# Side-chain edits to a minibinder against sirohydrochlorin ferrochelatase

Target, sirohydrochlorin ferrochelatase from Clostridia (possibly one domain of it): MDGVLILAHGSRRHETDRILRSLTQKVKDKTGEELIYSAYLQFSQQNLEVGVEYLIEKGASKIKVIPMFLFDGIHVTQDIPQELNMIMTKHPGIEIKMGKPLGDDDRIADIIKDRIHSLD

Starting minibinder, 93 residues: MNLEEVKAEYRRMIEAMPRKFEEAVREYRRMRREGREQEAYEMLSRRLAMLPIKMLMFLERNGFVPEDIPELWGESDALYGELKARVEELARQ

Predicted starting complex, target first:
Amino acid sequence: MDGVLILAHGSRRHETDRILRSLTQKVKDKTGEELIYSAYLQFSQQNLEVGVEYLIEKGASKIKVIPMFLFDGIHVTQDIPQELNMIMTKHPGIEIKMGKPLGDDDRIADIIKDRIHSLD
Amino acid sequence: MNLEEVKAEYRRMIEAMPRKFEEAVREYRRMRREGREQEAYEMLSRRLAMLPIKMLMFLERNGFVPEDIPELWGESDALYGELKARVEELARQ
């Protein structure tokens, strides 16, 4: 079974949790993915390792990790890949792939445009 | 379960975390004495990760999310962080 983990940077505010949960549900609705979950890189026990282990416990054998970040950084280039490799070592037969960060997608530019216009 | 029953059970799960962790630490040390350092670390790390996984699944089964119990979620989060730091310290010894 395939699983998807949306990985956010993190925050101690519970409003951030509500937003991430809402976005995760929207992605599930748009993709039809059976198993989709979310996790935080920092500031939460619902972290990358826990999120991946949750999906494995639910029966996932192929997991896609999607960083919900705009930019590359040490987390994307070093920290996350290192942790995912360690998790795969613990679980023979589980395949984990990391997707590209959100980056410079035109849809993000459209969101910014809308926010600019909302001030008119 | 209703929210008050869920809170009571979640509190009991928090109270059990140190005991479950110490059980895992005893197994970790035994495996280390046997020269199985990498296996011991992987076992301890998994036992630690299973704590919040079980709590999240418990909330899900009862129709709740962490934001429904913010104080208790915060308590377990702080304790998890303490236990995680202990795992890393033990691995360095």

The site combined a target loop, Phe43 to Asn47, with the following helix, which presented Val50 and Tyr54 among the charged Glu49, Glu53, Glu57 and Lys58. The binder's second helix lay against that helix and reached target Lys90, while its third helix covered the loop. The binder segment joining them touched target Arg18 and Arg21.

All structures and binding effects here were computed, not measured in a laboratory. Each variant was built on the best design up to that point, called the current lead.

## Asparagine in place of Glu42

With asparagine in place of Glu42, the binder was predicted to grip the target more tightly than the starting design, and it became the current lead. Both residues, on the second helix, rested against target Lys90, and binder Ile53 gained a contact with target Val50. The contacts did not explain why losing an acid beside a lysine should help, though less negative charge may have suited the glutamate-rich target helix.

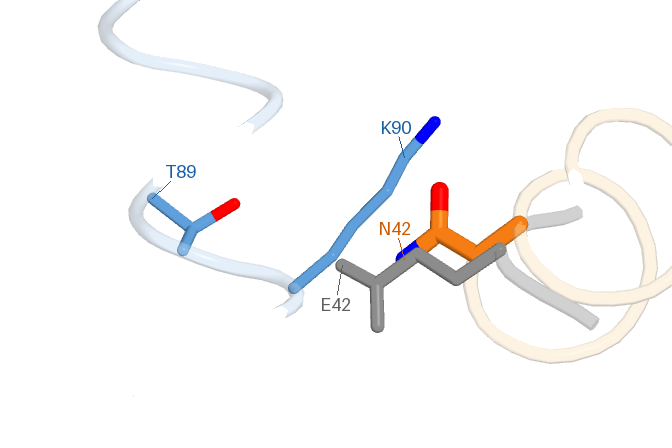
Asparagine in place of Glu42 near target Thr89 and Lys90, with the old side chain gray, the new one orange and target residues blue. In every panel, a dashed line is a polar contact in that particular model; the text follows the consensus of the predictions, so the two can differ.

## Alanine in place of Met57, threonine in place of Asp77

The variant with alanine in place of Met57 and threonine in place of Asp77 was one to drop, with far worse predicted binding. Binder Met57 had lain against target Tyr54 and Glu57, while Asp77, on the third helix, had hydrogen-bonded to the backbone of target Gln45. No reliable bound arrangement emerged. Both helices may have lost support, but the blame could not be divided.

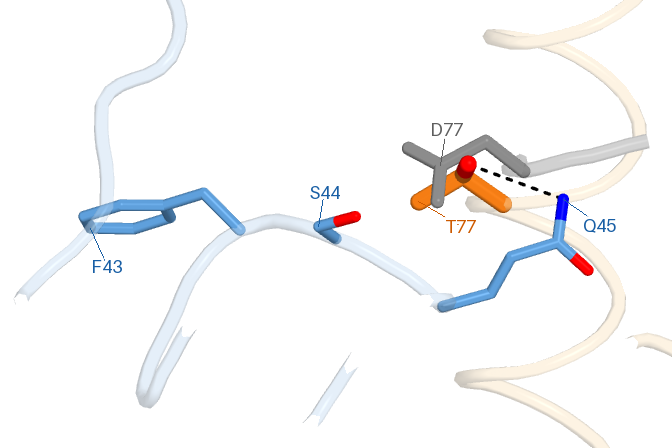
Threonine in place of Asp77, with target Phe43, Ser44 and Gln45.

## Threonine in place of Ser76

Putting threonine in place of Ser76 left the current lead the better predicted binder by far. The serine, on the third helix, had hydrogen-bonded to target Gln45, whereas threonine only pressed against it, and contacts shifted elsewhere in the interface. Threonine also has a hydroxyl, so its extra methyl group probably spoiled the bond's geometry.

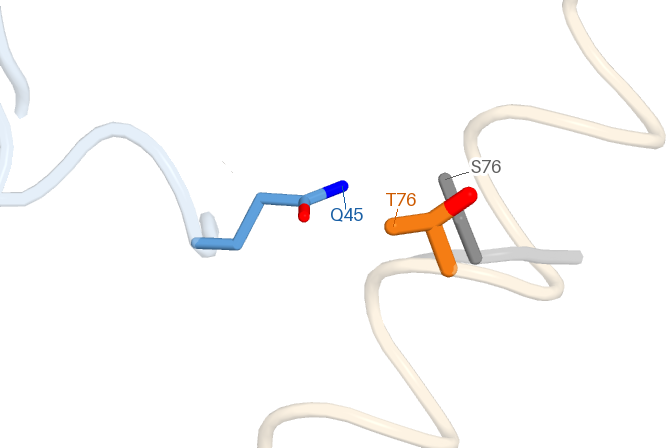
Threonine in place of Ser76, beside target Gln45.

## Serine in place of Asn42, glutamate in place of Ser76

With serine in place of Asn42 and glutamate in place of Ser76, computed binding trailed far behind the current lead's. The binder could not be placed with confidence, leaving the fate of its contacts with target Lys90 and Gln45 unknown. Given the threonine result, the long, charged glutamate was the likelier cause.

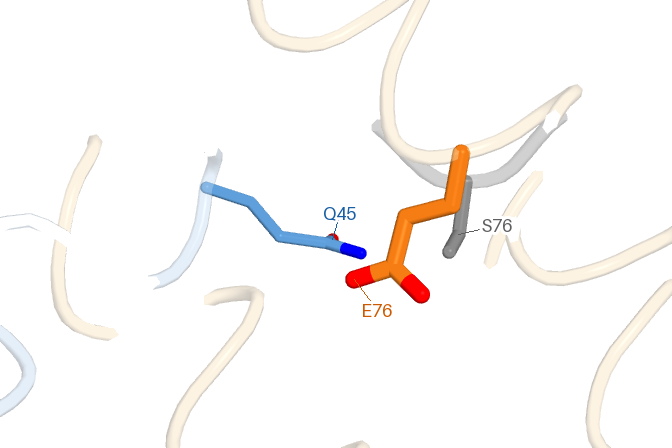
Glutamate in place of Ser76, beside target Gln45.

## Phenylalanine in place of Leu56

Once phenylalanine stood in place of Leu56, the binder was expected to hold on about as tightly as the current lead, so leucine stayed. This second-helix position traded target Gln46 for target Tyr37 and Tyr54, and binder Trp73 also lost Gln46. The new aromatic packing may simply have offset the losses.

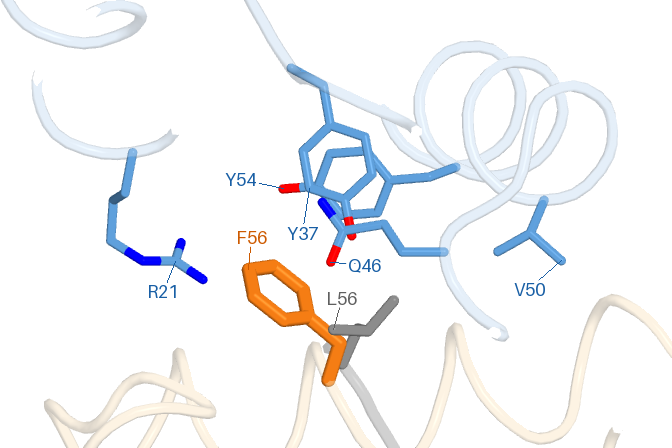
Phenylalanine in place of Leu56, among target Tyr37, Gln46 and Tyr54.

## Aspartate in place of Val65

The variant with aspartate in place of Val65 was dropped, as it was predicted to bind worse. Valine, in the binder's connecting loop, had leaned on target Arg21. Aspartate kept that contact and added a salt bridge, while binder Glu67 lost touch with target Asp17. A surface salt bridge often barely repays the cost of stripping water from its charges, which may have applied here.

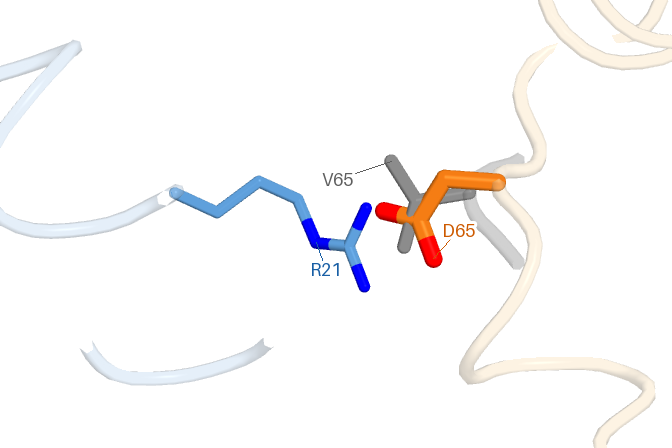
Aspartate in place of Val65, beside target Arg21.

## Valine in place of Ile53

With valine in place of Ile53, the current lead was outperformed by a wide predicted margin, and the edit was carried forward. Isoleucine, on the second helix, had touched target Val50 and Glu53, and valine reached target Tyr54 as well. Being one carbon smaller but still branched and hydrophobic, it plausibly let the helices settle closer together.

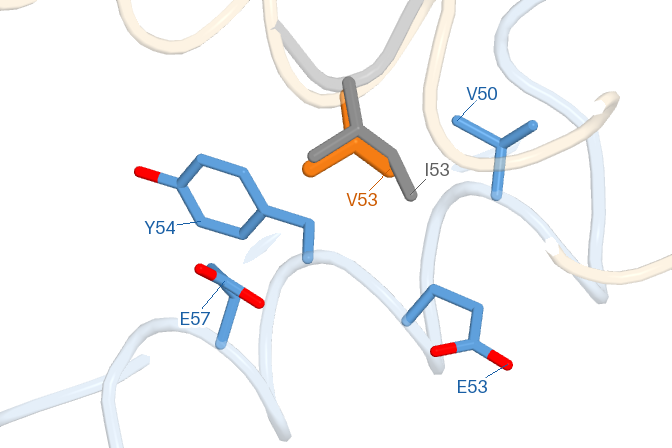
Valine in place of Ile53, facing target Val50, Glu53, Tyr54 and Glu57.

## Glutamine in place of Leu56, glycine in place of Asp77

Modelled binding with glutamine in place of Leu56 and glycine in place of Asp77 fell short of the current lead's. Glutamine stayed against target Gln46 and added a hydrogen bond to target Tyr37. Glycine, however, gave up target Ser44 and the bond to the Gln45 backbone, only grazing that residue. The loosened hold on the loop may have outweighed the new bond, though neither edit was tried alone.

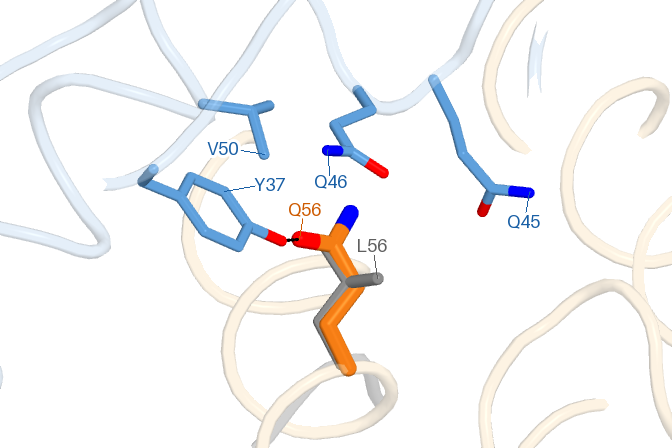
Glutamine in place of Leu56, with target Tyr37, Gln45, Gln46 and Val50.

## Lysine in place of Met57, leucine in place of Ser76

Given lysine in place of Met57 and leucine in place of Ser76, the binder was predicted to grip far more loosely than the current lead. Lysine preserved the packing against target Tyr54 and formed a salt bridge with target Glu57. Leucine, which has no hydroxyl, lost the hydrogen bond and hardly met target Gln45, making it the stronger suspect.

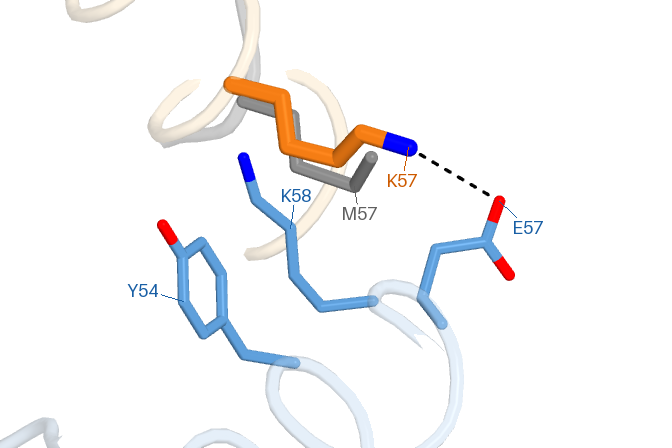
Lysine in place of Met57, facing target Tyr54, Glu57 and Lys58.

## Tyrosine in place of Arg46, methionine in place of Ser76

The variant with tyrosine in place of Arg46 and methionine in place of Ser76 was discarded for far worse computed binding. Binder Arg46, on the second helix, had formed a salt bridge with target Glu53 and touched target His91. There was no trustworthy complex to inspect, but tyrosine could not supply that charge, nor methionine the serine's hydroxyl.

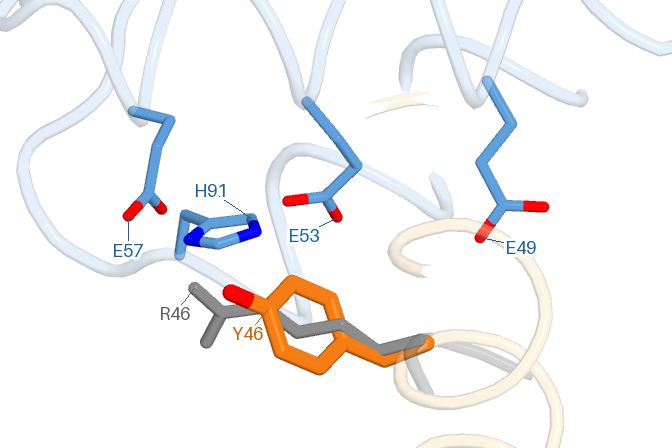
Tyrosine in place of Arg46, laid onto the earlier design's pose near target Glu49, Glu53, Glu57 and His91.

## Asparagine in place of Asp77

With asparagine in place of Asp77, the current lead was matched in predicted binding and stayed unchanged. Asparagine retained the contacts with target Ser44 and Gln45 and added a hydrogen bond to the backbone of target Phe43. Its amide can donate as well as accept hydrogen bonds, but the extra bond brought no evident benefit.

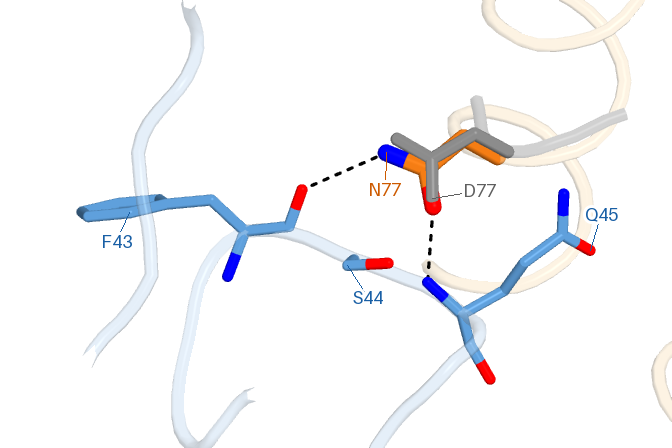
Asparagine in place of Asp77, along target Phe43, Ser44 and Gln45.

## Valine in place of Ser76, glutamate in place of Asp77

Predicted binding with valine in place of Ser76 and glutamate in place of Asp77 lagged far behind the current lead's. Valine only brushed target Gln45. Glutamate still touched it, but lost the backbone bond and the contact with target Ser44. Neither position now hydrogen-bonded to the loop, suggesting a need for short polar side chains.

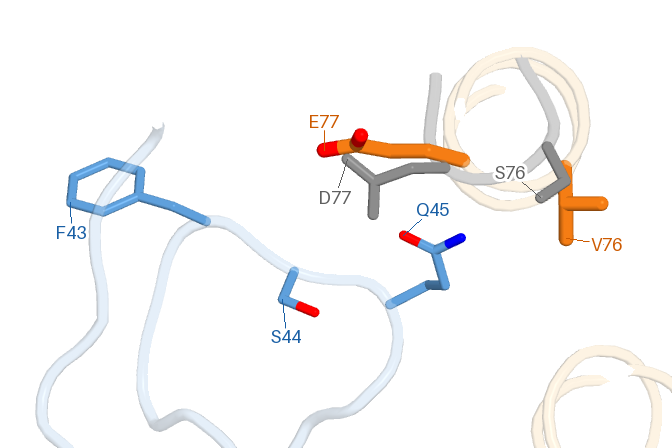
Valine in place of Ser76 and glutamate in place of Asp77, with target Phe43, Ser44 and Gln45.

## Tryptophan in place of Glu60

Once tryptophan went in place of Glu60, the expected grip was far weaker than the current lead's. The glutamate, on the second helix, had hydrogen-bonded to target Tyr54 and paired with target Lys58. The variant yielded no dependable pose, presumably because a bulky, neutral ring could not fill that polar role.

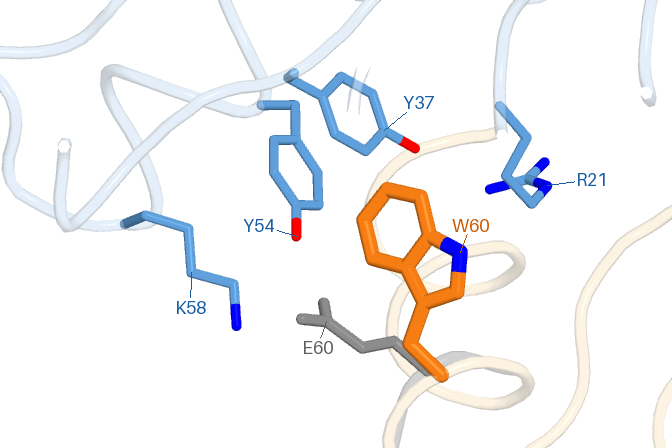
Tryptophan in place of Glu60, laid onto the earlier design's pose near target Arg21, Tyr37, Tyr54 and Lys58.

## Serine in place of Asn42

The variant with serine in place of Asn42 brought no predicted gain or loss, and asparagine stayed. Serine rested on target Lys90 as asparagine had, so either small, neutral residue seemed to serve. This also pointed to binder Glu76 as the trouble in the earlier pairing.

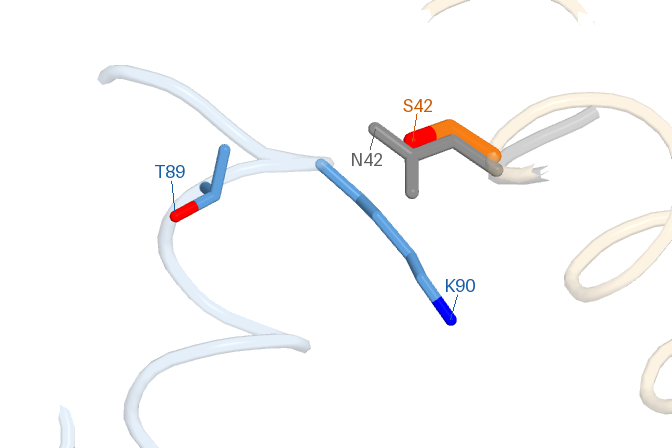
Serine in place of Asn42, near target Thr89 and Lys90.

## Asparagine in place of Asp77, phenylalanine in place of Gly81

With asparagine in place of Asp77 and phenylalanine in place of Gly81, the current lead was outperformed in the predictions, and both edits were kept. Asparagine again bonded to the backbone of target Phe43 and Gln45. Glycine, on the third helix, had made no lasting target contact, whereas the new ring lay against target Phe43 and Ser44. Since asparagine alone had been neutral, the ring probably supplied the gain, although the two may have cooperated.

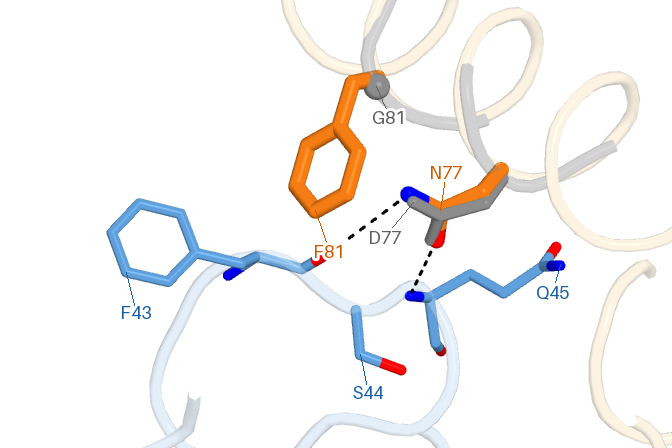
Asparagine in place of Asp77 and phenylalanine in place of Gly81, with target Phe43, Ser44 and Gln45.

## Leucine in place of Ala49

Computed binding with leucine in place of Ala49 trailed that of the current lead. Alanine, on the second helix, had touched target Glu49. Leucine also reached target Val50 and Glu53, but binder Asn42 and Arg46 both lost target Lys90. The added bulk may have propped that end of the helix away.

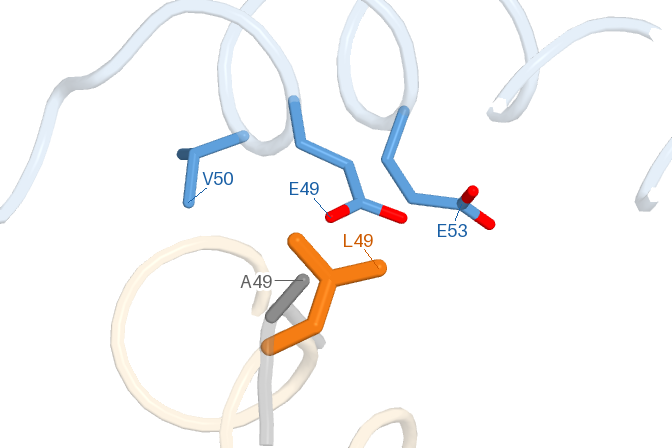
Leucine in place of Ala49, facing target Glu49, Val50 and Glu53.

## Aspartate in place of Asn42, leucine in place of Tyr80

Carrying aspartate in place of Asn42 and leucine in place of Tyr80, the binder was predicted to hold more loosely than the current lead. Aspartate still touched target Lys90. On the third helix, leucine kept the packing against target Gln45 but lost tyrosine's hydrogen bond to target Asn47. That loss, the restored negative charge or both could have been responsible.

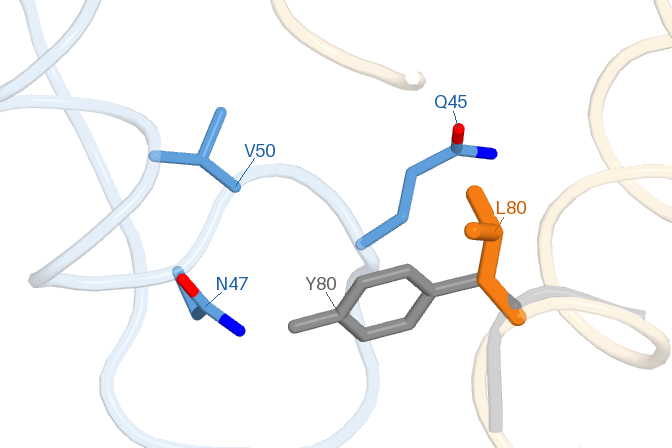
Leucine in place of Tyr80, with target Gln45, Asn47 and Val50.

## Tyrosine in place of Arg46

The variant with tyrosine in place of Arg46 came out level with the current lead in predicted binding and was not adopted. Arginine's salt bridge to target Glu53 and contact with target Lys90 gave way to packing against Glu53. The bridge therefore looked replaceable, implicating binder Met76 in the earlier double edit, although the lead had changed since.

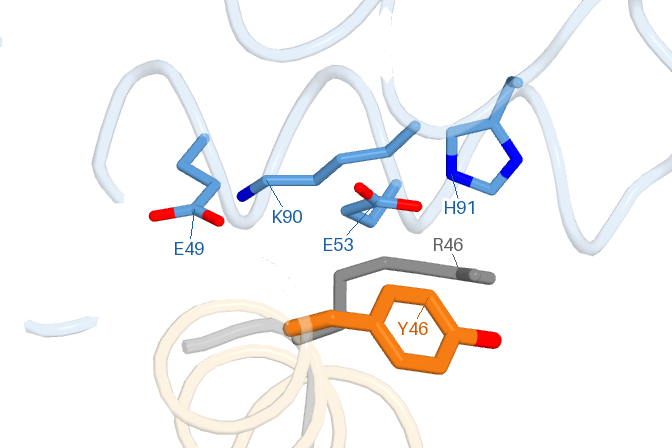
Tyrosine in place of Arg46, near target Glu49, Glu53, Lys90 and His91.

## The final design

The best design carried asparagine in place of Glu42, valine in place of Ile53, asparagine in place of Asp77 and phenylalanine in place of Gly81. It was predicted to bind far better than the start, and its interface was modelled with confidence.

Final sequence: MNLEEVKAEYRRMIEAMPRKFEEAVREYRRMRREGREQEAYNMLSRRLAMLPVKMLMFLERNGFVPEDIPELWGESNALYFELKARVEELARQ

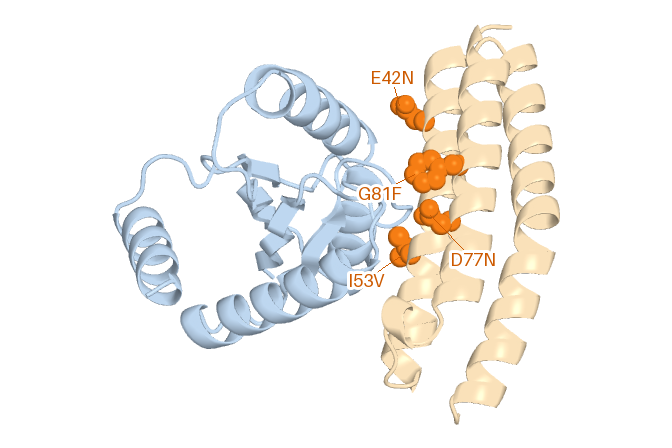
The final complex, with the target pale blue, the binder pale orange and side chains that differ from the start as orange spheres.

## What this target wants from a binder

Along the target loop around Gln45, the predictions favored short hydrogen-bonding side chains backed by aromatic rings: serine at binder position 76, aspartate or asparagine at 77, phenylalanine at 81 and probably tyrosine at 80. Every variant that replaced Ser76 fared far worse, even with threonine as the only edit.

Against the target helix, they favored compact hydrophobic residues, alanine at binder position 49 and valine at 53, with glutamate at 60 to meet target Tyr54 and Lys58. Binder Met57 also packed there, but was never edited alone. Binder position 42 did best small and neutral, while 46 accepted arginine or tyrosine and 56 accepted leucine or phenylalanine.

The predictions argued against extra bulk at binder positions 49, 53 and 76, tryptophan at 60, glutamate at 42 and aspartate at 65. An added salt bridge or hydrogen bond was no guarantee of better predicted binding, and new packing seemed to help most when it left the existing contacts intact.